# Fitting a nanobody to the strands of an acyl-CoA thioesterase

A glutamate sat in the middle of the binding site, on a strand among small neighbours, with arginines and more acidic residues farther out. This mixed surface belonged to the target, an acyl-CoA thioesterase from unclassified Caldilineaceae, and the binder was a nanobody (VHH). Every structure and outcome here is a model's prediction, and none was checked by experiment.

Target sequence: MARNAQIDVAVQFSETDLMGVAHHAAWVTWLEMGRLALIDGSGLPYTEIARTHHLSVVSVSLRIRRPLVFGDVARITTVLDNVGSRKVCFAYELHHKHSGVLVGTGATEHVCVDLEGRSSRLPDRVVAALRHEPAQPR

Starting nanobody: QVQLVESGGGLVQPGGSLRLSCAASGFTFSSYSMNWYRQVPGQGLEWVTSISVVGEEYYADSVKGRFTVSRDNPKSTVSLQMNSLKPEDTGVYYCMAVKIGRDFEDHWGQGTQVTVSS

Structure prediction before any mutation:
């Protein structure tokens, strides 16, 4: 089973439009919260990765199937979709927590860059952590 | 080529049980959230239950405690155990697969009839 994380996000009043519906930009922030939970839960927190590298977003895909409103809670399941030598992809599934209804799906693609923004290979530690690969003493 | 084939429907008396099965082929089953919907006579399409790519189960309030969803990834099947059936559970039950990620096309089965009547 690929590494995954689940989080719950309460829709904030500030994330809603005039009609009380969560803006699609809020959904993008929720995806970020989900993938950070996955990365942090790997035992290699993003803040440690960020000392030398970043995962720069190159695409965001989002399908909103049901609107969410202020007061709703979204349950976000994030899974590792793919890890390449320079690229990482996450996939997302969102449910309305109370009712259980599937409210959306999404994907993000990231390229690894160094601190100067240049394309870089993912450090082996990062690949191992994301794939649940056991670290061998050496 | 994606296929979803439901089975296990039939006629049952109120209080009875049925087990529905949905056999999937033509895609990597473990990458899909699996869902059951029903078309109830005189109503629109109604969501019944989902089982996520990580095995988390979700139920509509109308079926909680009576229905149980499960998935068998090696066999590419999702199942719906329906207990304590009521006449309002009558309808055509559809299996539906949603790929998480960049693919937005839903895949639907042809449905299986469930009739709860004395």
């Amino acid at each position: 089973m690929a590494r995954n994380a689940q989080i719950d996000v309460a829709v904030q009043f500030s994330e809603t439009d005039l009609m009380g519906v969560a803006h699609h930009a809020a959904w993008v922030t929720w995806l970020e919260m989900g993938r950070l939970a996955l990365i942090d839960g790997s035992g290699l927190p993003y803040t440690e990765i960020a000392r030398t590298h970043h995962l720069s977003v190159v695409s965001v895909s989002l399908r909103i199937r049901r609107p969410l409103v202020f007061g709703d809670v979204a349950r976000i399941t994030t899974v590792l979709d793919n890890v390449g030598s320079r690229k990482v992809c996450f996939a997302y599934e969102l449910h309305h927590k109370h009712s259980g209804v599937l409210v959306g799906t999404g994907a993000t693609e990231h390229v690894c860059v160094d601190l100067e923004g240049r394309s870089s290979r993912l450090p082996d530690r990062v690949v191992a952590a994301l794939r649940h690969e056991p670290a061998q003493p050496r | 080529q994606v296929q979803l084939v439901e089975s296990g429907g039939g006629l049952v008396q109120p209080g009875g049980s049925l087990r529905l099965s949905c056999a999937a082929s033509g895609f990597t089953f473990s990458s899909y959230s699996m869902n059951w919907y029903r078309q109830v006579p005189g109503q629109g399409l109604e969501w019944v239950t989902s089982i996520s790519v990580v095995g988390e189960e979700y139920y509509a309030d109308s079926v909680k405690g009576r229905f149980t969803v499960s998935r068998d990834n090696p066999k590419s099947t999702v199942s719906l155990q329906m207990n304590s059936l009521k006449p309002e559970d009558t309808g055509v039950y559809y299996c539906m697969a949603v790929k998480i990620g960049r693919d937005f096309e839903d895949h639907w089965g042809q449905g299986t009839q469930v009739t709860v009547s004395s």

Residues are numbered sequentially along each chain, with no antibody numbering scheme.

In the starting model, the target's central glutamate, Glu93, was hydrogen bonded to Ser33 of the binder's CDR1. From CDR2, Val54 rested against target Asn4 and Thr77, Glu56 paired with target Arg75, and Tyr58 lay against target His95 and Gly100. Framework Trp47 covered the target loop from Ser99 to Val101.

In CDR3, Val98 met target Leu102, Ile100 met target Val79, Ala91 and Glu93, and Phe104 lay along the target strand from Ser61 to Arg63. Binder Arg102 formed salt bridges with target Asp81 and Glu109, as did binder Asp106 with target Arg63 and Arg65.

Each mutant was built on the running best and compared with it.

## 1. Positions 99 and 103

K99A/D103R was predicted to bind better than the starting nanobody. In CDR3, Ala99 only grazed target Thr105, as Lys99 had, and neither Asp103 nor Arg103 kept a lasting contact with the target. Binder Phe104 even lost a backbone hydrogen bond to target Arg63. The contacts therefore did not explain the gain. Both changes were carried forward.

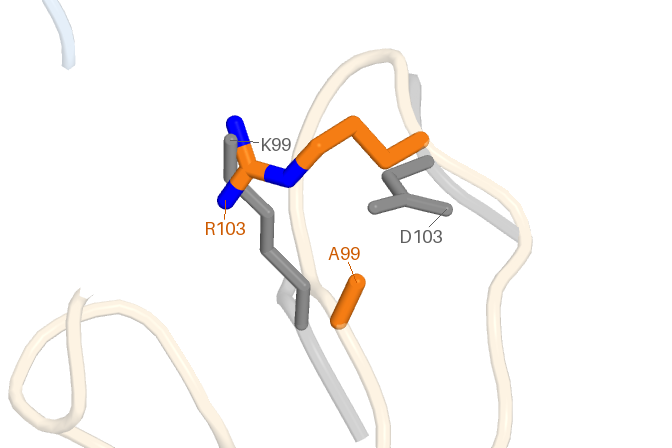
K99A/D103R, with no target residue near enough to draw; in the close-ups, old side chains are gray, new ones orange and target residues blue. Here and below, any dashes link polar atoms that lie close in one sampled model; the text goes by what most predictions agree on, which may be fewer bonds.

## 2. Position 56

With E56Q, predicted affinity was far lower. Glu56 in CDR2 had formed a salt bridge with target Arg75 and a hydrogen bond with target Gln6, whereas Gln56 merely brushed Gln6. Glutamine has nearly the shape of glutamate but no charge, so this single change suggested that the negative charge facing Arg75 mattered. Glu56 stayed.

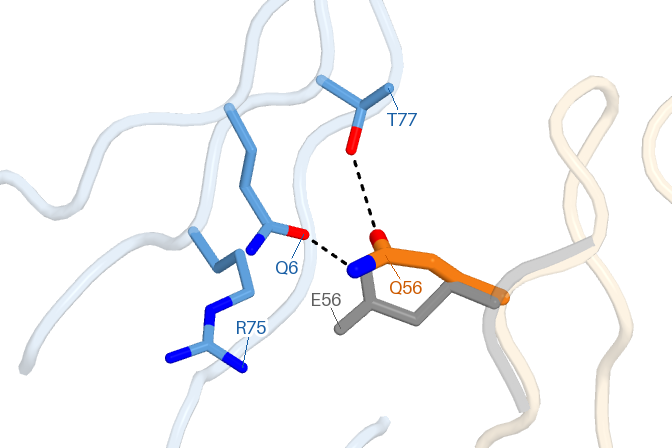
E56Q beside target Gln6, Arg75 and Thr77.

## 3. Positions 53 and 54

V53H/V54L underperformed badly in silico. In CDR2, the backbone of Val53 had hydrogen bonded to target Glu93, while Val54 sat against target Asn4 and Thr77. The mutant could not be placed reliably on the target, so its contacts were unknown. Larger side chains may have crowded this close approach, but the fault could have lain with either change. Both valines were kept.

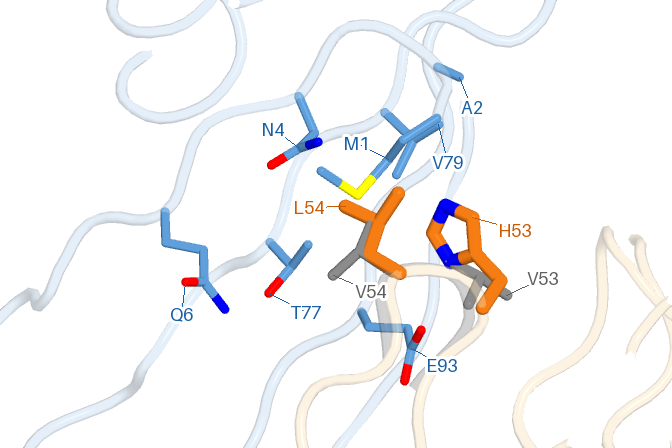
V53H/V54L overlaid on the earlier design's pose, near target Asn4, Thr77, Val79 and Glu93.

## 4. Positions 50 and 54

The predicted effect of S50N/V54M was strongly negative. Ser50 in CDR2 had only skimmed target His95, and Asn50 made a hydrogen bond to it. Met54 still met target Asn4 but traded Thr77 for Val79, and binder Phe104 regained its backbone bond to target Arg63.

Added hydrogen bonds thus did not ensure a better design. Flexible methionine may have fitted less well than compact valine, though the contacts gave no clear cause. The mutant was dropped.

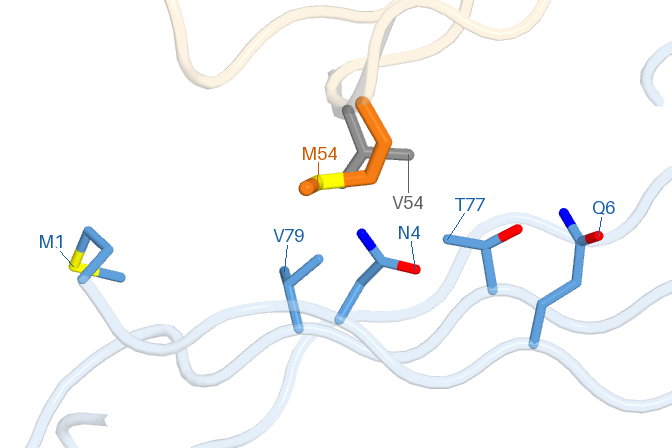
V54M among target Met1, Asn4, Gln6, Thr77 and Val79.

## 5. Positions 98 and 104

V98L/F104S was predicted to bind worse. In CDR3, Val98 had rested on target Arg65 and Leu102, while Leu98 met Glu93, Leu102 and Thr105. Ser104 retained none of the packing of Phe104 against target Ser61, Leu62 and Arg63.

Elsewhere, binder Gly101 and Arg102 gained backbone hydrogen bonds to target Gly106 and Asp81, respectively, but binder Val53 and Glu56 lost their bonds to target Glu93 and Gln6. Removing the aromatic ring was a plausible cost, although the two changes could not be separated. Neither was kept.

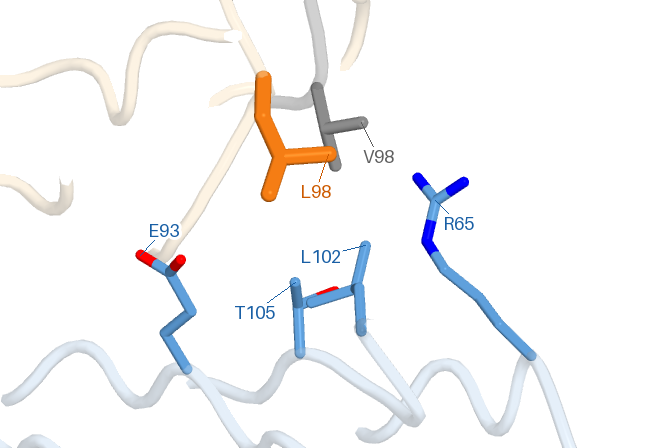
V98L with target Arg65, Glu93, Leu102 and Thr105.

## 6. Positions 33 and 58

For S33K/Y58F, predicted affinity fell sharply. Ser33 in CDR1 had hydrogen bonded to target Glu93, and Tyr58 in CDR2 had lain against target His95 and Gly100. No dependable binding arrangement emerged for the mutant. Lysine complements glutamate in charge, but may have been too long for a gap that serine already spanned. Loss of the tyrosine hydroxyl could also have contributed. The running best stood.

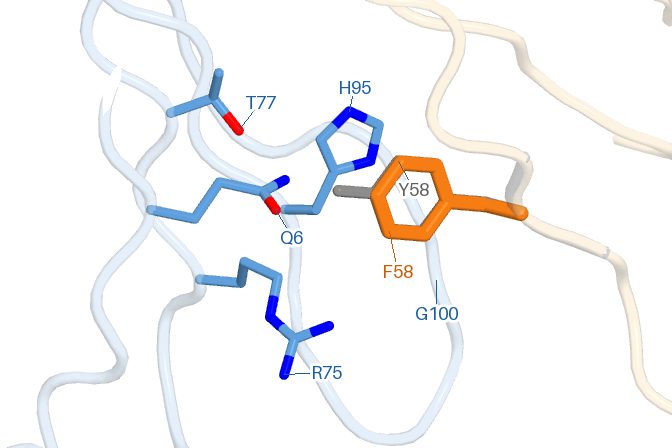
Y58F overlaid on the earlier design's pose, near target Arg75, Thr77, His95 and Gly100.

## 7. Positions 99 and 100

A99L/I100V outperformed the running best in silico. In CDR3, Leu99 had only the same glancing contact with target Thr105 as Ala99. Ile100 had pressed against target Ala91, Glu93 and Thr105, whereas Val100 lay along Ala91, Tyr92 and Glu93. Valine keeps the branched, nonpolar character of isoleucine with one carbon fewer, and may have seated more neatly on this strand. A contribution from Leu99 could not be excluded. The mutant became the running best.

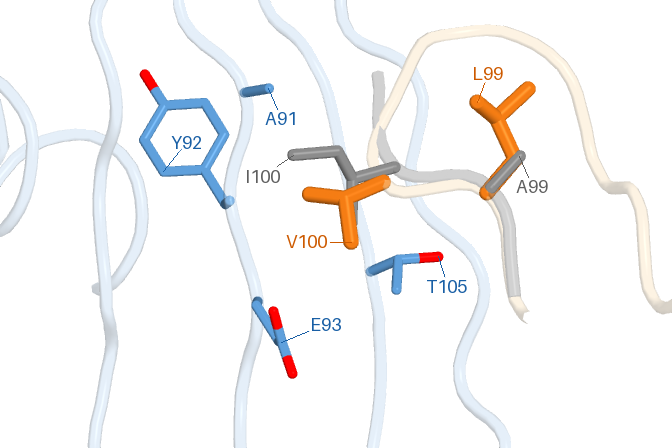
A99L/I100V beside target Ala91, Tyr92, Glu93 and Thr105.

## 8. Positions 54 and 100

V54I/V100F was predicted to bind much worse. It enlarged both the CDR2 valine facing target Asn4 and Thr77 and the CDR3 valine facing target Ala91 to Glu93, and its position on the target became uncertain. Both replacements were still hydrophobic, which pointed to size or shape as the likely problem at one or both sites. The valines remained.

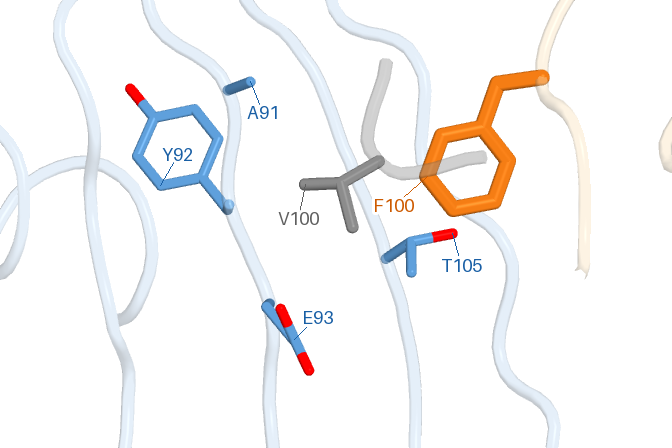
V100F overlaid on the earlier design's pose, with target Ala91, Tyr92, Glu93 and Thr105.

## 9. Positions 52 and 104

S52N/F104K also had a large negative predicted effect. Ser52 in CDR2 had been at the edge of contact with target Glu93, and Phe104 in CDR3 had leaned on target Arg63. The mutant yielded no trustworthy complex. Lysine removed the ring and could have brought a positive charge near an arginine, while asparagine may have crowded Glu93. Both changes were discarded.

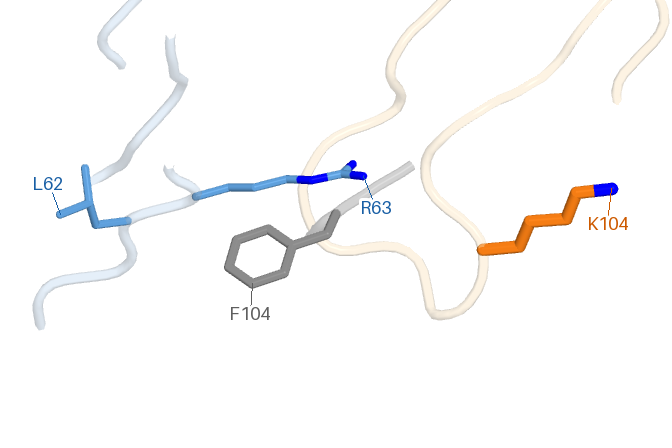
F104K overlaid on the earlier design's pose, beside target Leu62 and Arg63.

## 10. Position 31

Predicted affinity was higher with S31K. Ser31 in CDR1 had made no persistent contact, but Lys31 reached target Asp81 and formed a salt bridge. As the only change, it could take the credit. The likely reason was that a long, positive side chain added a charge pair from a position that had no contact to lose. Lys31 was carried forward.

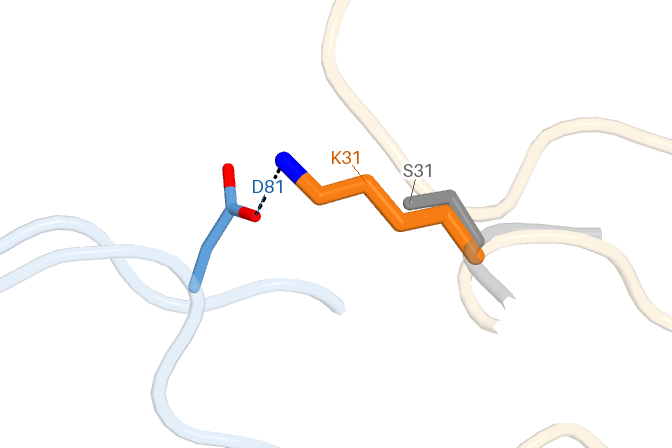
S31K and target Asp81.

## 11. Positions 59 and 98

In silico, Y59P/V98L underperformed by a wide margin. Tyr59 in CDR2 had lightly touched target Ser99, and Val98 in CDR3 had nestled against target Arg65 and Leu102. The mutant had no reliable placement. Proline restricts the backbone and might have distorted CDR2 beside binder Tyr58. Leu98 had also appeared in an earlier unfavorable pair, but was never tested alone. The running best was retained.

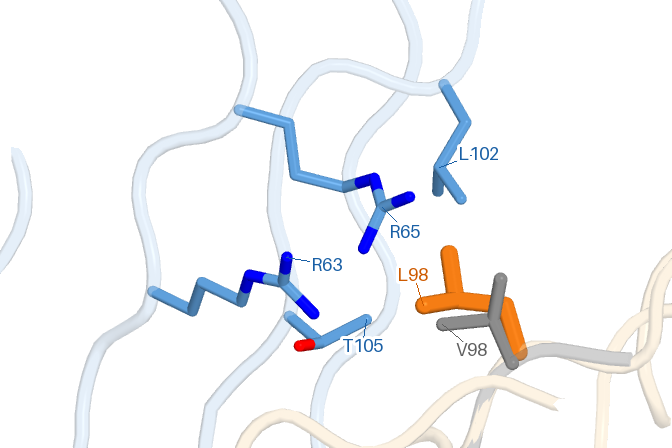
V98L overlaid on the earlier design's pose, with target Arg63, Arg65, Leu102 and Thr105.

## 12. Positions 56 and 104

E56N/F104M had much lower predicted affinity. Asn56 in CDR2 preserved the hydrogen bond to target Gln6 but lost the salt bridge to Arg75. Met104 in CDR3 kept contact with target Arg63 but not Leu62, and binder Arg102 came away from target Ala107. Together with E56Q, this suggested that a neutral amide could not replace the carboxylate, although Met104 may have shared the blame. Neither change was adopted.

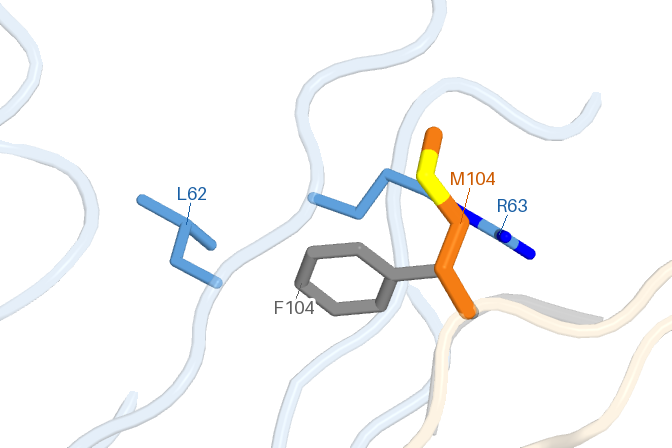
F104M next to target Leu62 and Arg63.

## 13. Positions 100 and 101

V100R/G101Y was predicted to bind far worse. In CDR3, Arg100 formed a salt bridge with target Asp81 and still met Ala91, but gave up the contacts of Val100 with Tyr92 and Glu93. Gly101 had skirted target Ala91, Gly106 and Ala107, whereas Tyr101 found no stable partner.

Binder Lys31, Ser33 and Phe104 gained contacts, but binder Val53 lost its backbone bond to target Glu93, and binder Val98 left target Arg65 and Leu102. The added bulk seemed to have shifted the interface at a cost the new salt bridge could not repay. The mutant was set aside.

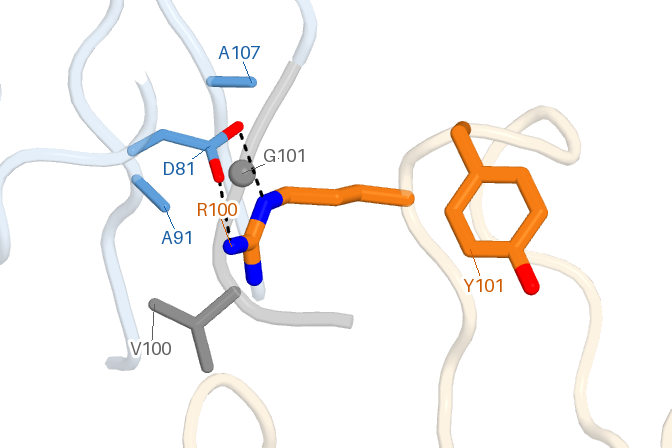
V100R/G101Y with the old binder overlaid on the new pose, near target Asp81, Ala91 and Ala107.

## 14. Positions 50 and 101

For S50T/G101L, the predicted effect was heavily negative. Ser50 in CDR2 had made only faint contact with target His95, as had Gly101 in CDR3 with target Ala91, Gly106 and Ala107. The mutant's binding geometry could not be established. Glycine may have been needed for its small size or backbone freedom, which would also fit the Tyr101 result, though neither replacement was isolated. Ser50 and Gly101 stayed.

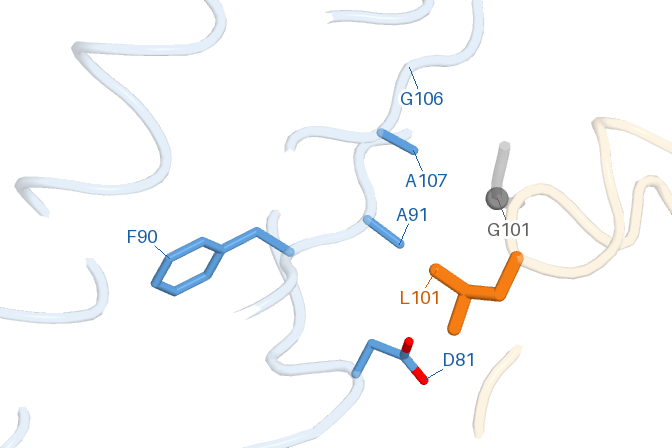
G101L among target Asp81, Phe90, Ala91, Gly106 and Ala107.

## 15. Position 104

F104R greatly underperformed the running best in silico. Phe104 in CDR3 had covered target Leu62 and Arg63. Arg104 still lay against Arg63, now with like charges close together, and binder Glu56 lost its hydrogen bond to target Gln6. Repulsion probably contributed, but mutants with neutral serine or methionine here had also fared poorly. The feature missing from all of them was the aromatic ring, which can lie flat against an arginine side chain. Phe104 was kept.

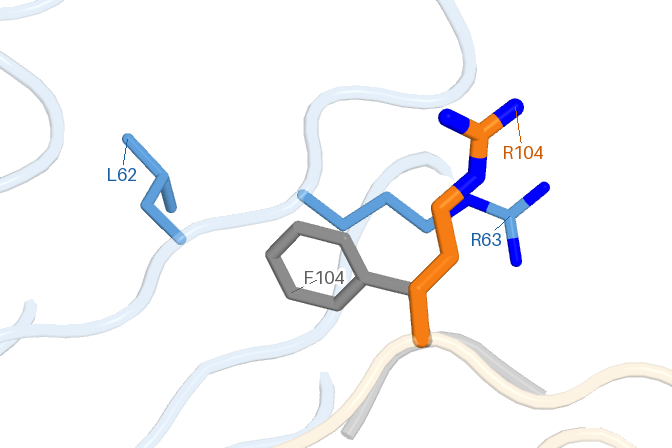
F104R beside target Leu62 and Arg63.

## What the target wanted from a binder

The best design overall came from mutant 10 and carried S31K/K99L/I100V/D103R. It was predicted to bind far better than the starting nanobody, with a confidently modelled interface.

Final nanobody: QVQLVESGGGLVQPGGSLRLSCAASGFTFSKYSMNWYRQVPGQGLEWVTSISVVGEEYYADSVKGRFTVSRDNPKSTVSLQMNSLKPEDTGVYYCMAVLVGRRFEDHWGQGTQVTVSS

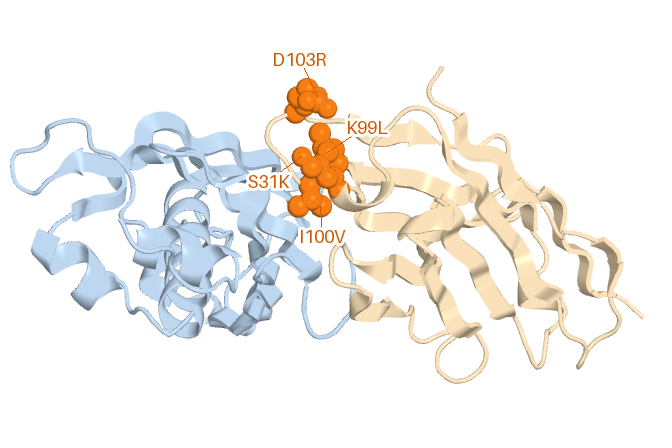
The whole final complex, with the target pale blue, the binder pale orange and side chains that differ from the start shown as orange spheres.

The predictions favored complementary charges around the site. Single changes supported a lysine at binder position 31 for target Asp81 and a glutamate at 56 for target Arg75. Binder Arg102 paired with target Glu109, and binder Asp106 with target Arg63 and Arg65, though neither was varied.

Near target Glu93, the predictions favored compact binder residues: Ser33 and the Val53 backbone for hydrogen bonding, Val54 and Val100 for packing, and glycine at 101. This evidence came from paired changes and was less certain. Farther out, binder Phe104 supplied an aromatic face for target Leu62 and Arg63, while binder Trp47, Tyr58 and Val98 covered the target's His95 to Leu102 region. Binder Leu99 and Arg103 arrived in favorable mutants without a clear role at the interface.

The predictions argued against neutralizing binder position 56, replacing the ring at 104 or placing a positive charge there, and putting bulky side chains at 33, 53, 54, 100 or 101. They favored a new charge pair when it left the existing close fit intact.